Designing a minibinder for a bacterial DUF2892 protein

A tryptophan in a loop, just ahead of two consecutive prolines, is the landmark of this site on the target, a bacterial DUF2892 domain-containing protein. The binder has 69 residues and two helices. All structures here, and all verdicts on binding, are computed rather than measured.

Target sequence: MLPSTTSRVEQNTAESINQHIRRRTEDNIAYFAQHRHEIEQRLNELDHEWDIERTLEANAATLSLAGVALGALVDKRWLLLPAAVTGFLLQHALQGWCPPIVIFRKRDVRTSKEIDQERYALKALRGDFSQLESVSPASPHDRMHEVLDRVER

Starting binder: SELARQMAELAELQAENMEKMDAFQARIAAAQGEGDLRRREELVAEAERTAMRFMGEFLRKIYEYLQAQ

Predicted starting complex, target first:
Amino acid sequence: MLPSTTSRVEQNTAESINQHIRRRTEDNIAYFAQHRHEIEQRLNELDHEWDIERTLEANAATLSLAGVALGALVDKRWLLLPAAVTGFLLQHALQGWCPPIVIFRKRDVRTSKEIDQERYALKALRGDFSQLESVSPASPHDRMHEVLDRVER
Amino acid sequence: SELARQMAELAELQAENMEKMDAFQARIAAAQGEGDLRRREELVAEAERTAMRFMGEFLRKIYEYLQAQ
């Protein structure tokens, strides 16, 4: 059974870890509510933070390339390493989880959803969504563009 | 070939791991849906221990295969 794309990692993470990440997010938001001039820099930091998927992909690709190189240059038995790594990747694609994720989550690697929660809270503090309800209803298409512009800013 | 047999053994071990994890995910989801947060945490902890034991066994077999000459 395929789990939800947006919550699959969190659904399989210990609640204590999920709450630790959540509290750090809340603390960050509270800090930036009182330091609004720093929000722009923080948003840029969030844009470059590696989420759990990118972290997994980068590690898997690196190990797989190393295993292929060793298999070609040293001993064919090193091909067992890429096979194992791609097996874990397949597990993650199908189940939303694989054994290495346990380690990454304990090291506070966040999901894109968790990073976006902080991002959009900070955008709200910056005023990005103010007065959306008062936008002129010239057409649904024009309203759609304004809303998207506020989200993408 | 010996490499193909070794890959088949690892694939079988991985399939067993995926079956166990699928069962854990179903039980975790059920506990979450019932609001039984203590049971959810117990199941997650058991799933994590099972996954770490599997990863250790998996890596040990790869090490043994690399040493078998």

Each round changes the current lead, the best binder so far.

Round 1. Binder Gln14 rests against target Phe88 and hydrogen-bonds to Gln91 and the Gly87 backbone. True or false: Gln14Thr would outperform the starting design. Result: False, it is predicted to bind far worse. No reliable binding arrangement emerges, perhaps because threonine is too short to reach these partners.

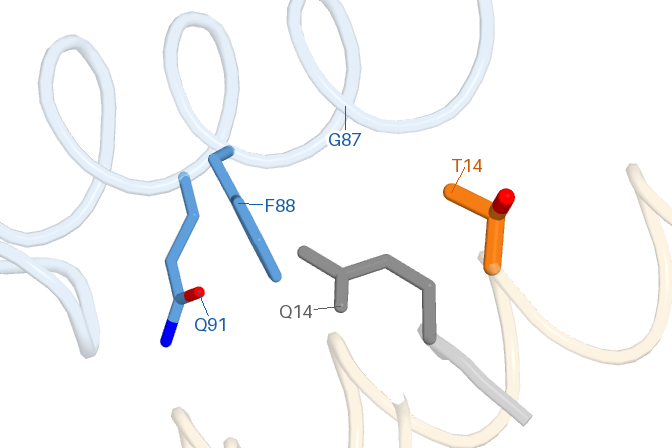
Gln14Thr overlaid on the earlier pose, with the old side chain gray, the new one orange, and target Gly87, Phe88 and Gln91 blue. In every panel, a dashed line is a polar contact in that particular model; some don't hold up in repeat predictions, and the text doesn't count them.

Round 2. Binder Leu66 lies against target Arg77 and Trp78. What does Leu66Tyr do to target engagement? Result: Stronger engagement is predicted, and this becomes the current lead. Tyr66 only grazes Arg77, so its own contacts do not explain the gain. The binder may settle differently: its Gln6 and Met7 gain target Leu80 and Ala83, while its Gln14 and Phe54 leave target Phe88.

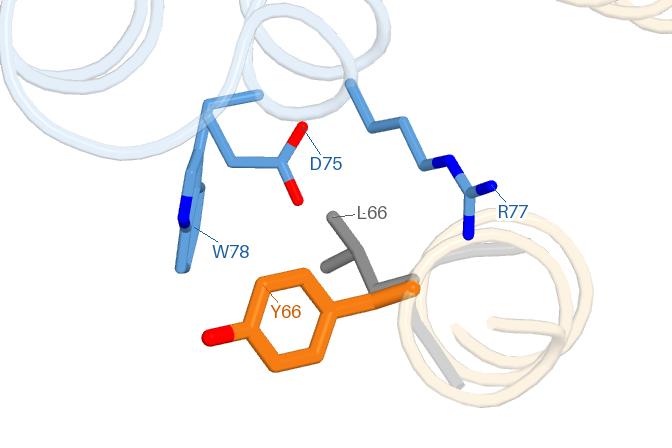
Leu66Tyr beside target Asp75, Arg77 and Trp78.

Round 3. Binder Arg40 hydrogen-bonds to the target backbone at Glu10, Gln11 and Thr13, and binder Ile62 touches target Leu80 and Leu81. Would Arg40Lys with Ile62Leu strengthen the grip? Result: No, the modelled grip weakens. Lys40 trades the backbone bonds for a salt bridge to target Glu15, and Leu62 keeps only Leu80. Arginine's branched tip may bridge backbone oxygens better, though either change could be responsible.

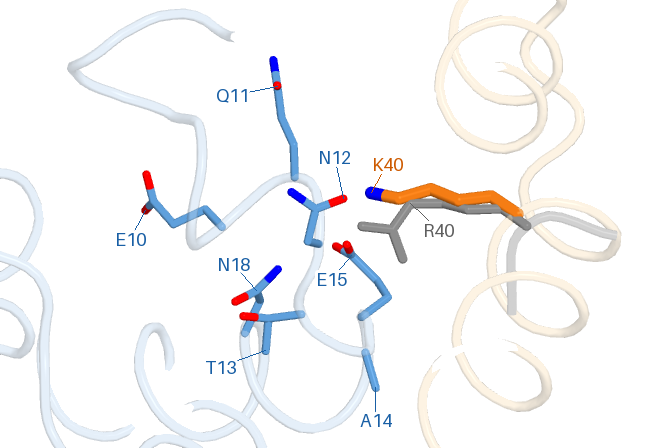
Arg40Lys beside target Glu10, Gln11, Thr13 and Glu15.

Round 4. Binder Gln25 touches target Asn12 and hydrogen-bonds to the Gln95 backbone, while binder Glu41 bonds to the backbone of target Glu15 despite their like charges. Will the target be held less tightly after Gln25Arg and Glu41Asn? Result: Yes, far less tightly in the prediction. No dependable complex is found, so contacts cannot show which change is at fault.

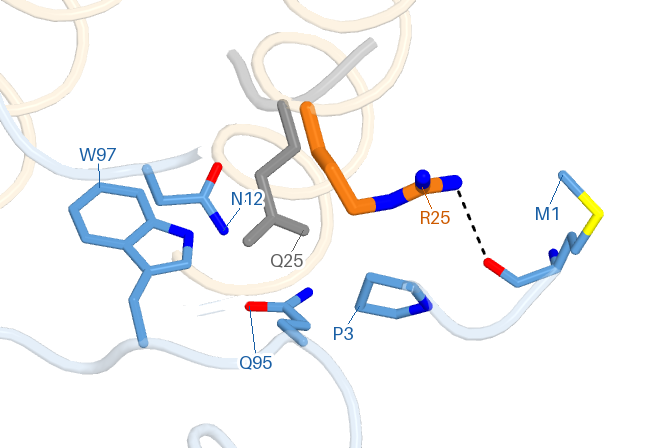
Gln25Arg beside target Asn12, Gln95 and Trp97.

Round 5. Binder Tyr66 just brushes target Arg77. Is complex formation favoured or disfavoured by Tyr66Trp? Result: Disfavoured, as computed. Trp66 lies against target Arg77 and Trp78 and adds a backbone hydrogen bond to Arg77, but the distant contact shifts of round 2 reverse. How the whole binder sits may matter more than the extra local contact.

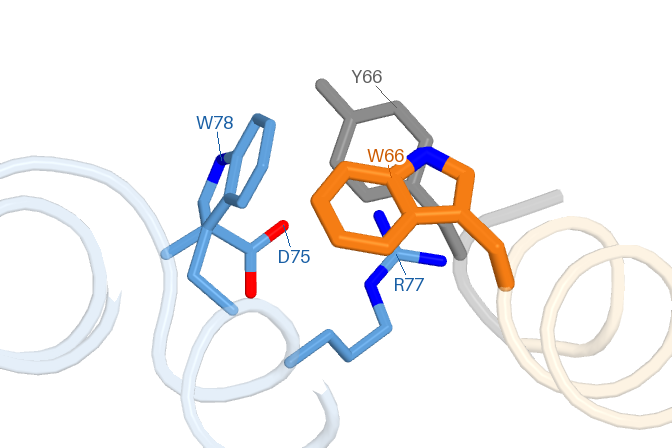
Tyr66Trp beside target Asp75, Arg77 and Trp78.

Round 6. Binder Gln14 touches and hydrogen-bonds to target Gly87. Binder Met18 meets target Gln91 and Leu94, with a backbone bond to Gln95. How does Gln14Phe with Met18Leu look for binding? Result: Poor; predicted binding deteriorates sharply. The binder cannot be placed reliably. Losing glutamine's hydrogen bond might contribute, but this round cannot separate the changes.

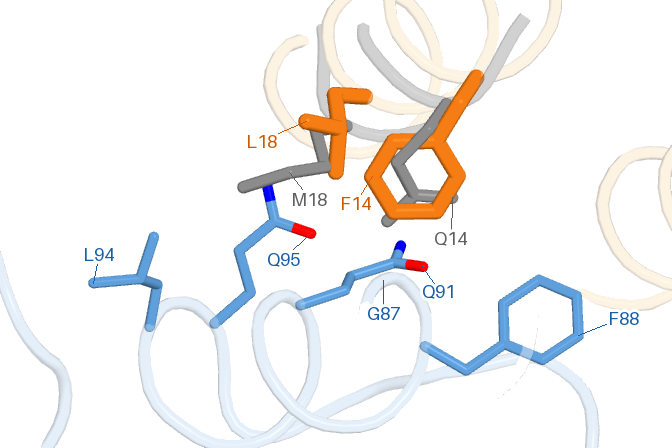
Gln14Phe and Met18Leu beside target Gly87, Phe88, Gln91, Leu94 and Gln95.

Round 7. Binder Gln25 contacts target Asn12 and Gln95, and binder Glu41 bonds to the backbone of target Glu15. True or false: Gln25Asn with Glu41Tyr would outperform the current lead. Result: False, it is predicted to underperform. Asn25 keeps the Gln95 bond and adds one to target Trp97. Tyr41 removes the charge repulsion but loses its backbone bond, and binder Arg40 loses its bond to target Glu10. Those losses may outweigh the gains.

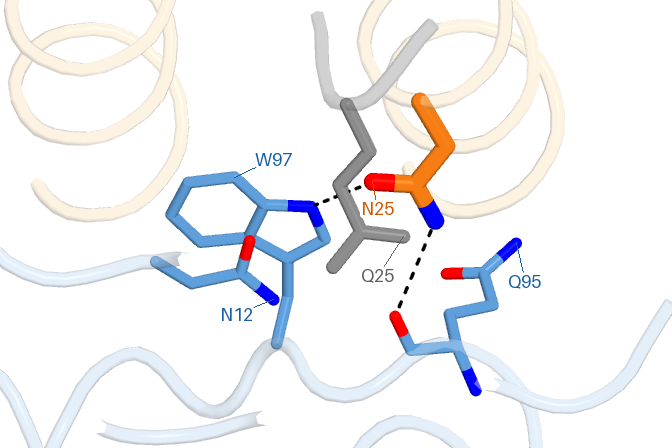
Gln25Asn beside target Asn12, Gln95 and Trp97.

Round 8. Binder Gln14 still sits against target Gly87, bonded to its backbone. What follows from Gln14Phe alone? Result: Much weaker engagement is expected. Again no trustworthy arrangement appears, so in this background phenylalanine does harm even without Met18Leu, possibly by removing a polar anchor.

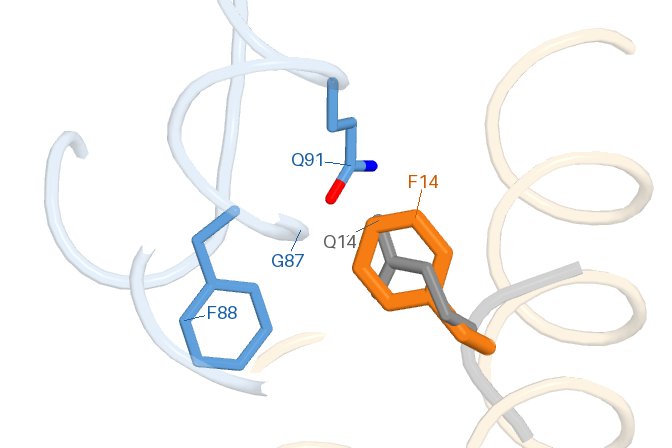
Gln14Phe beside target Gly87, Phe88 and Gln91.

Round 9. Binder Gln14 bonds to target Gly87, while binder Ala47 makes no lasting contact. Would Gln14Phe with Ala47Met strengthen the grip? Result: Yes, predicted binding strengthens, and both changes enter the current lead. Phe14 covers target Ala84, Gly87 and Phe88, and Met47 reaches target Asn12 and Trp97. Only Ala47Met separates this from round 8, so it accounts for the rescue. Its long nonpolar chain may steady the complex, letting the ring use the space over glycine.

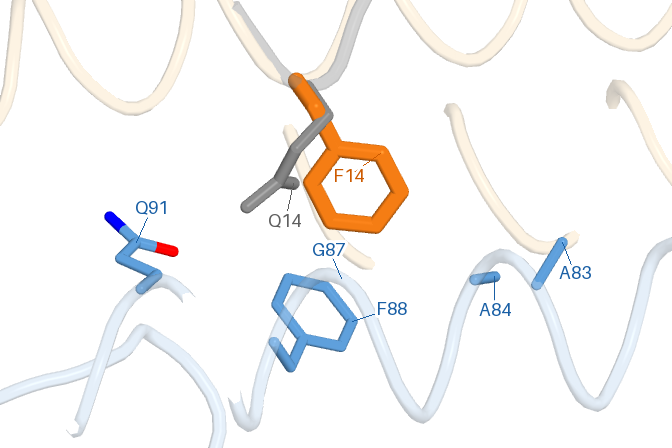
Gln14Phe beside target Ala84, Gly87 and Phe88.

Round 10. Binder Glu48 leans on target Val102. Will the target be bound less tightly after Glu48Asp? Result: Yes, much less tightly, as modelled. Asp48 still touches Val102, and the contacts offer little explanation. Aspartate's poorer fit to helices is one possibility.

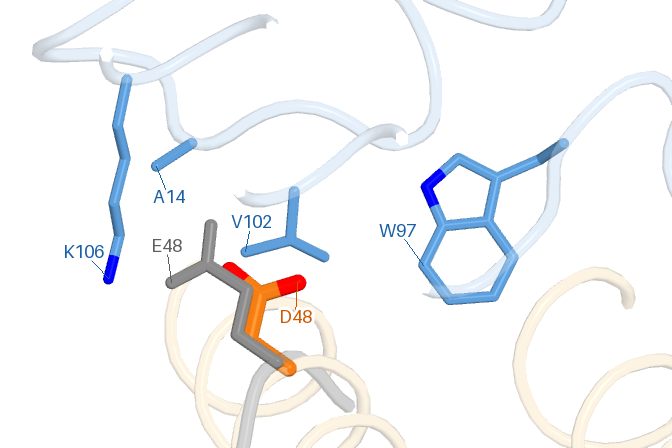
Glu48Asp beside target Ala14, Trp97, Val102 and Lys106.

Round 11. Binder Asn17 hydrogen-bonds to target Gln91, and binder Met55 nestles among target Phe88, Pro99, Pro100 and Ile103. Do Asn17Glu and Met55Phe favour or disfavour the complex? Result: It is predicted to be strongly disfavoured. Glu17 has no steady partner and Phe55 retains only Phe88. A rigid ring may fit this patch less well than flexible methionine, though the lost hydrogen bond could also matter.

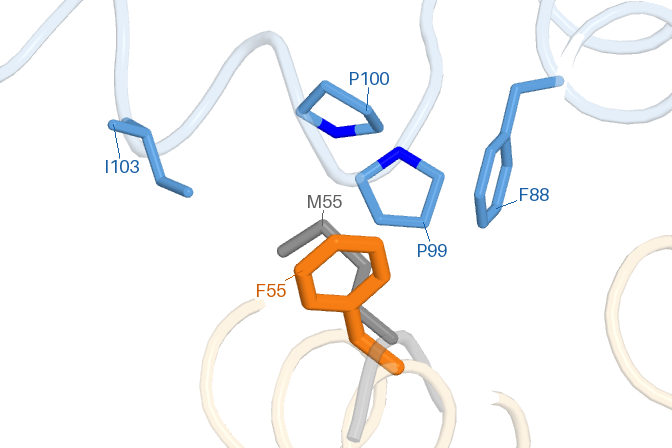
Met55Phe beside target Phe88, Pro99, Pro100 and Ile103.

Round 12. Binder Phe14 covers target Ala84, Gly87 and Phe88, and binder Arg40 bonds to the target backbone at Gln11 and Thr13. How does Phe14Asn with Arg40Ser look? Result: Very poor; computed binding falls steeply. Asn14 touches only Gly87, and Ser40 makes no lasting contact. Both are probably too small to replace what was removed, though their shares of the loss are unknown.

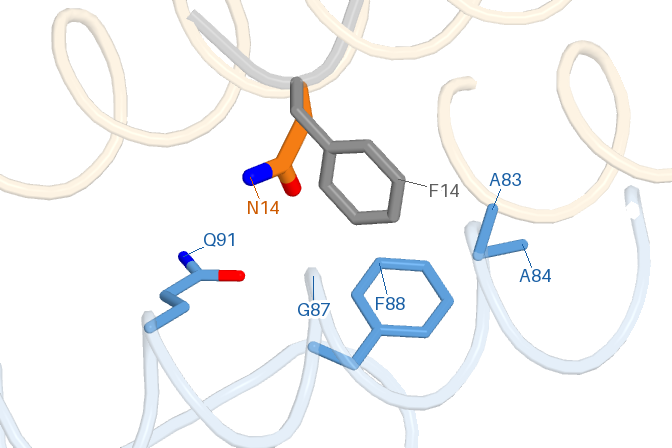
Phe14Asn beside target Ala84, Gly87 and Phe88.

Round 13. Binder Gln6 touches target Leu80, and binder Ala51 tucks against target Trp97 and Pro99. True or false: Gln6Val with Ala51Gly would beat the current lead. Result: False, predicted binding falls far short. Both new residues merely skim those partners. Glycine gives up a methyl group and may loosen the helix, but valine's shorter reach could also contribute.

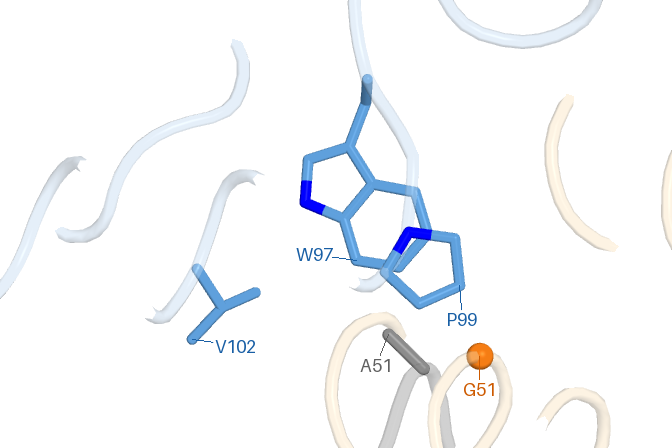
Ala51Gly beside target Trp97, Pro99 and Val102.

Round 14. Binder Phe58 contacts target Phe88, and binder Tyr66 now only grazes target Trp78. What do Phe58Leu and Tyr66Leu do to engagement? Result: Far stronger engagement is predicted, and both join the current lead. Leu58 keeps Phe88, which binder Phe54 also reaches. Leu66 regains target Arg77 and Trp78, and binder Ala68 makes a backbone bond to Arg77. The smaller residue at 58 may ease packing around Phe88. Since tyrosine beat leucine in round 2, either Phe58Leu drives the gain or the preference at 66 depends on context.

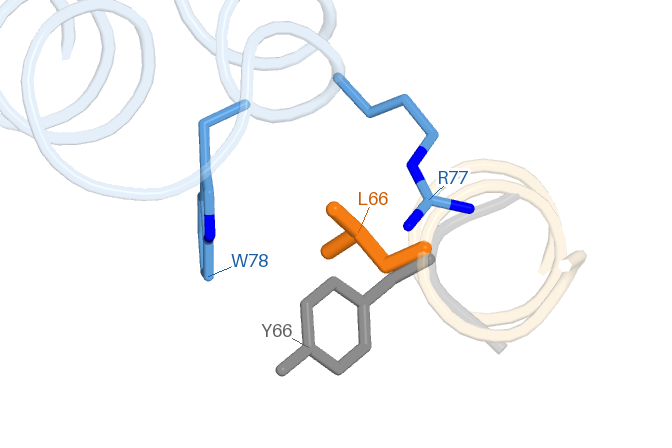
Tyr66Leu beside target Arg77 and Trp78.

Round 15. Binder Tyr65 rests on target Leu80 and makes a backbone bond to Arg77. Would Tyr65Met tighten the grip? Result: No, predicted binding stays roughly where it was, and the current lead stands. Met65 keeps both contacts, suggesting that the ring is dispensable.

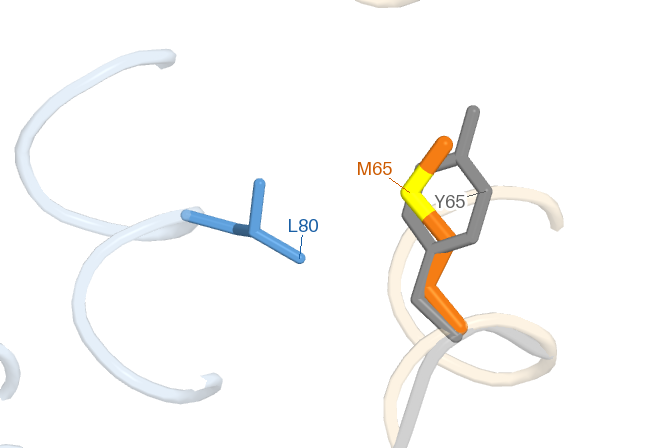
Tyr65Met beside target Leu80.

Round 16. Binder Arg40 bonds to the target backbone at Glu10, Gln11 and Thr13, and binder Phe54 meets target Phe88. Will the hold be looser after Arg40Lys and Phe54His? Result: Yes, it is computed to be far looser. Lys40 loses the backbone bonds, and the more polar His54 hardly reaches Phe88. This echoes rounds 3 and 12, although Arg40 is never changed alone.

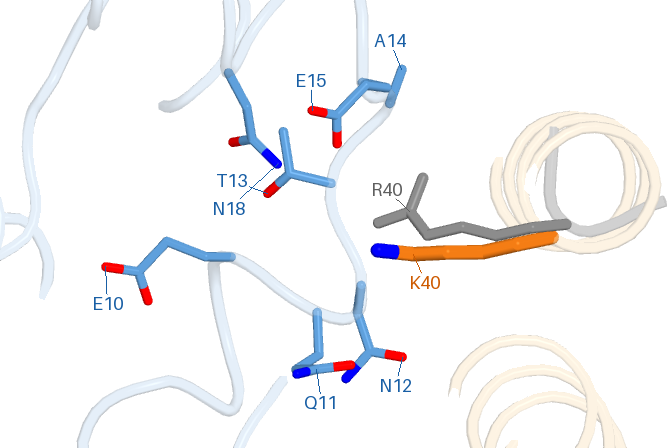
Arg40Lys beside target Glu10, Gln11, Thr13 and Glu15.

Round 17. Binder Met18 lies along target Gln91, Leu94 and Gln95, and binder Met21 touches target Trp97. Is complex formation favoured or disfavoured by Met18Tyr with Met21Glu? Result: Neither; it is predicted to be about the same, and the changes are not kept. Both replacements preserve those contacts, which probably explains the tolerance.

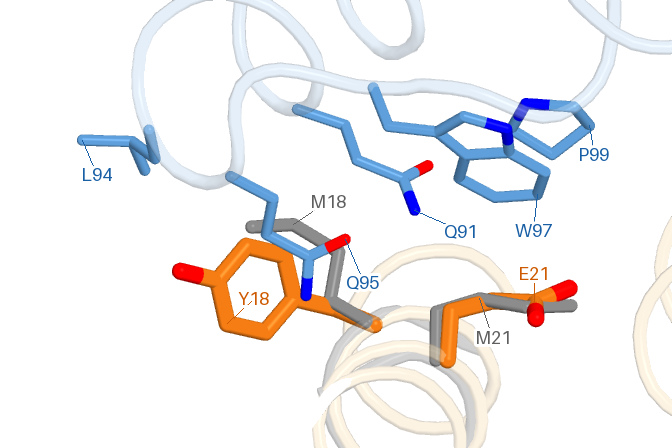
Met18Tyr and Met21Glu beside target Gln91, Leu94, Gln95 and Trp97.

Round 18. Binder Leu3 sits against target Lys76, Arg77 and Leu80, and binder Ala68 makes a backbone bond to Arg77. How does Leu3Lys with Ala68Val look for binding? Result: Poor; modelled binding drops greatly. Val68 keeps its bond, whereas Lys3 loses leucine's packing and brings a positive charge near Lys76. That makes Leu3Lys the likelier cause, though it is not tested alone.

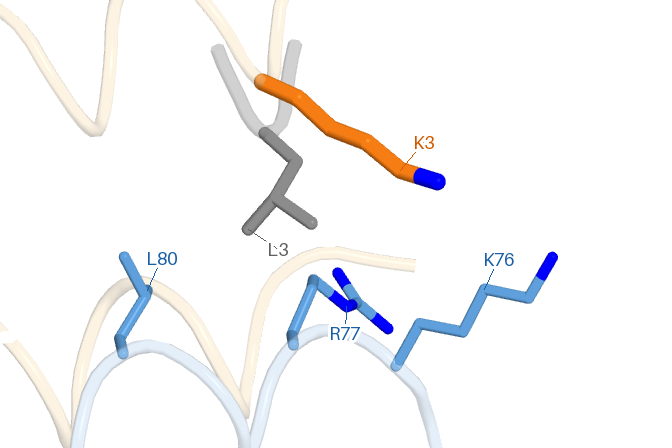
Leu3Lys beside target Lys76, Arg77 and Leu80.

The best design comes from round 14 and is predicted to bind far better than the start, with a confidently modelled interface. It carries Gln14Phe, Ala47Met and Phe58Leu, with position 66 back at leucine.

Final binder: SELARQMAELAELFAENMEKMDAFQARIAAAQGEGDLRRREELVAEMERTAMRFMGELLRKIYEYLQAQ

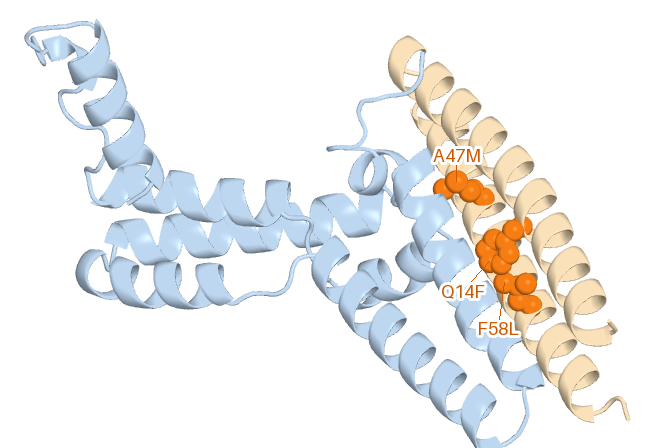
The final complex, with the target pale blue, the binder pale orange and side chains that differ from the start as orange spheres.

What does this target want from a binder? The predictions favour nonpolar side chains fitted to three patches. Around target Gly87 and Phe88, these are binder Phe14, Phe54 and Leu58, with Phe14 succeeding only alongside Met47. At the target's Trp97 and Pro99 loop, they are flexible Met47 and Met55 and small Ala51. Near target Arg77 and Leu80, they are Leu3, Leu66 and either tyrosine or methionine at 65. The favoured designs also keep binder Arg40 and Glu41 hydrogen-bonded to the target backbone, while binder positions 18 and 21 allow some variety.

The predictions argue against threonine at 14, aspartate at 48 and tryptophan at 66. Less certainly, because the changes come in pairs, they discourage replacing Arg40, or using glycine at 51, histidine at 54, phenylalanine at 55 or a positive charge beside target Lys76.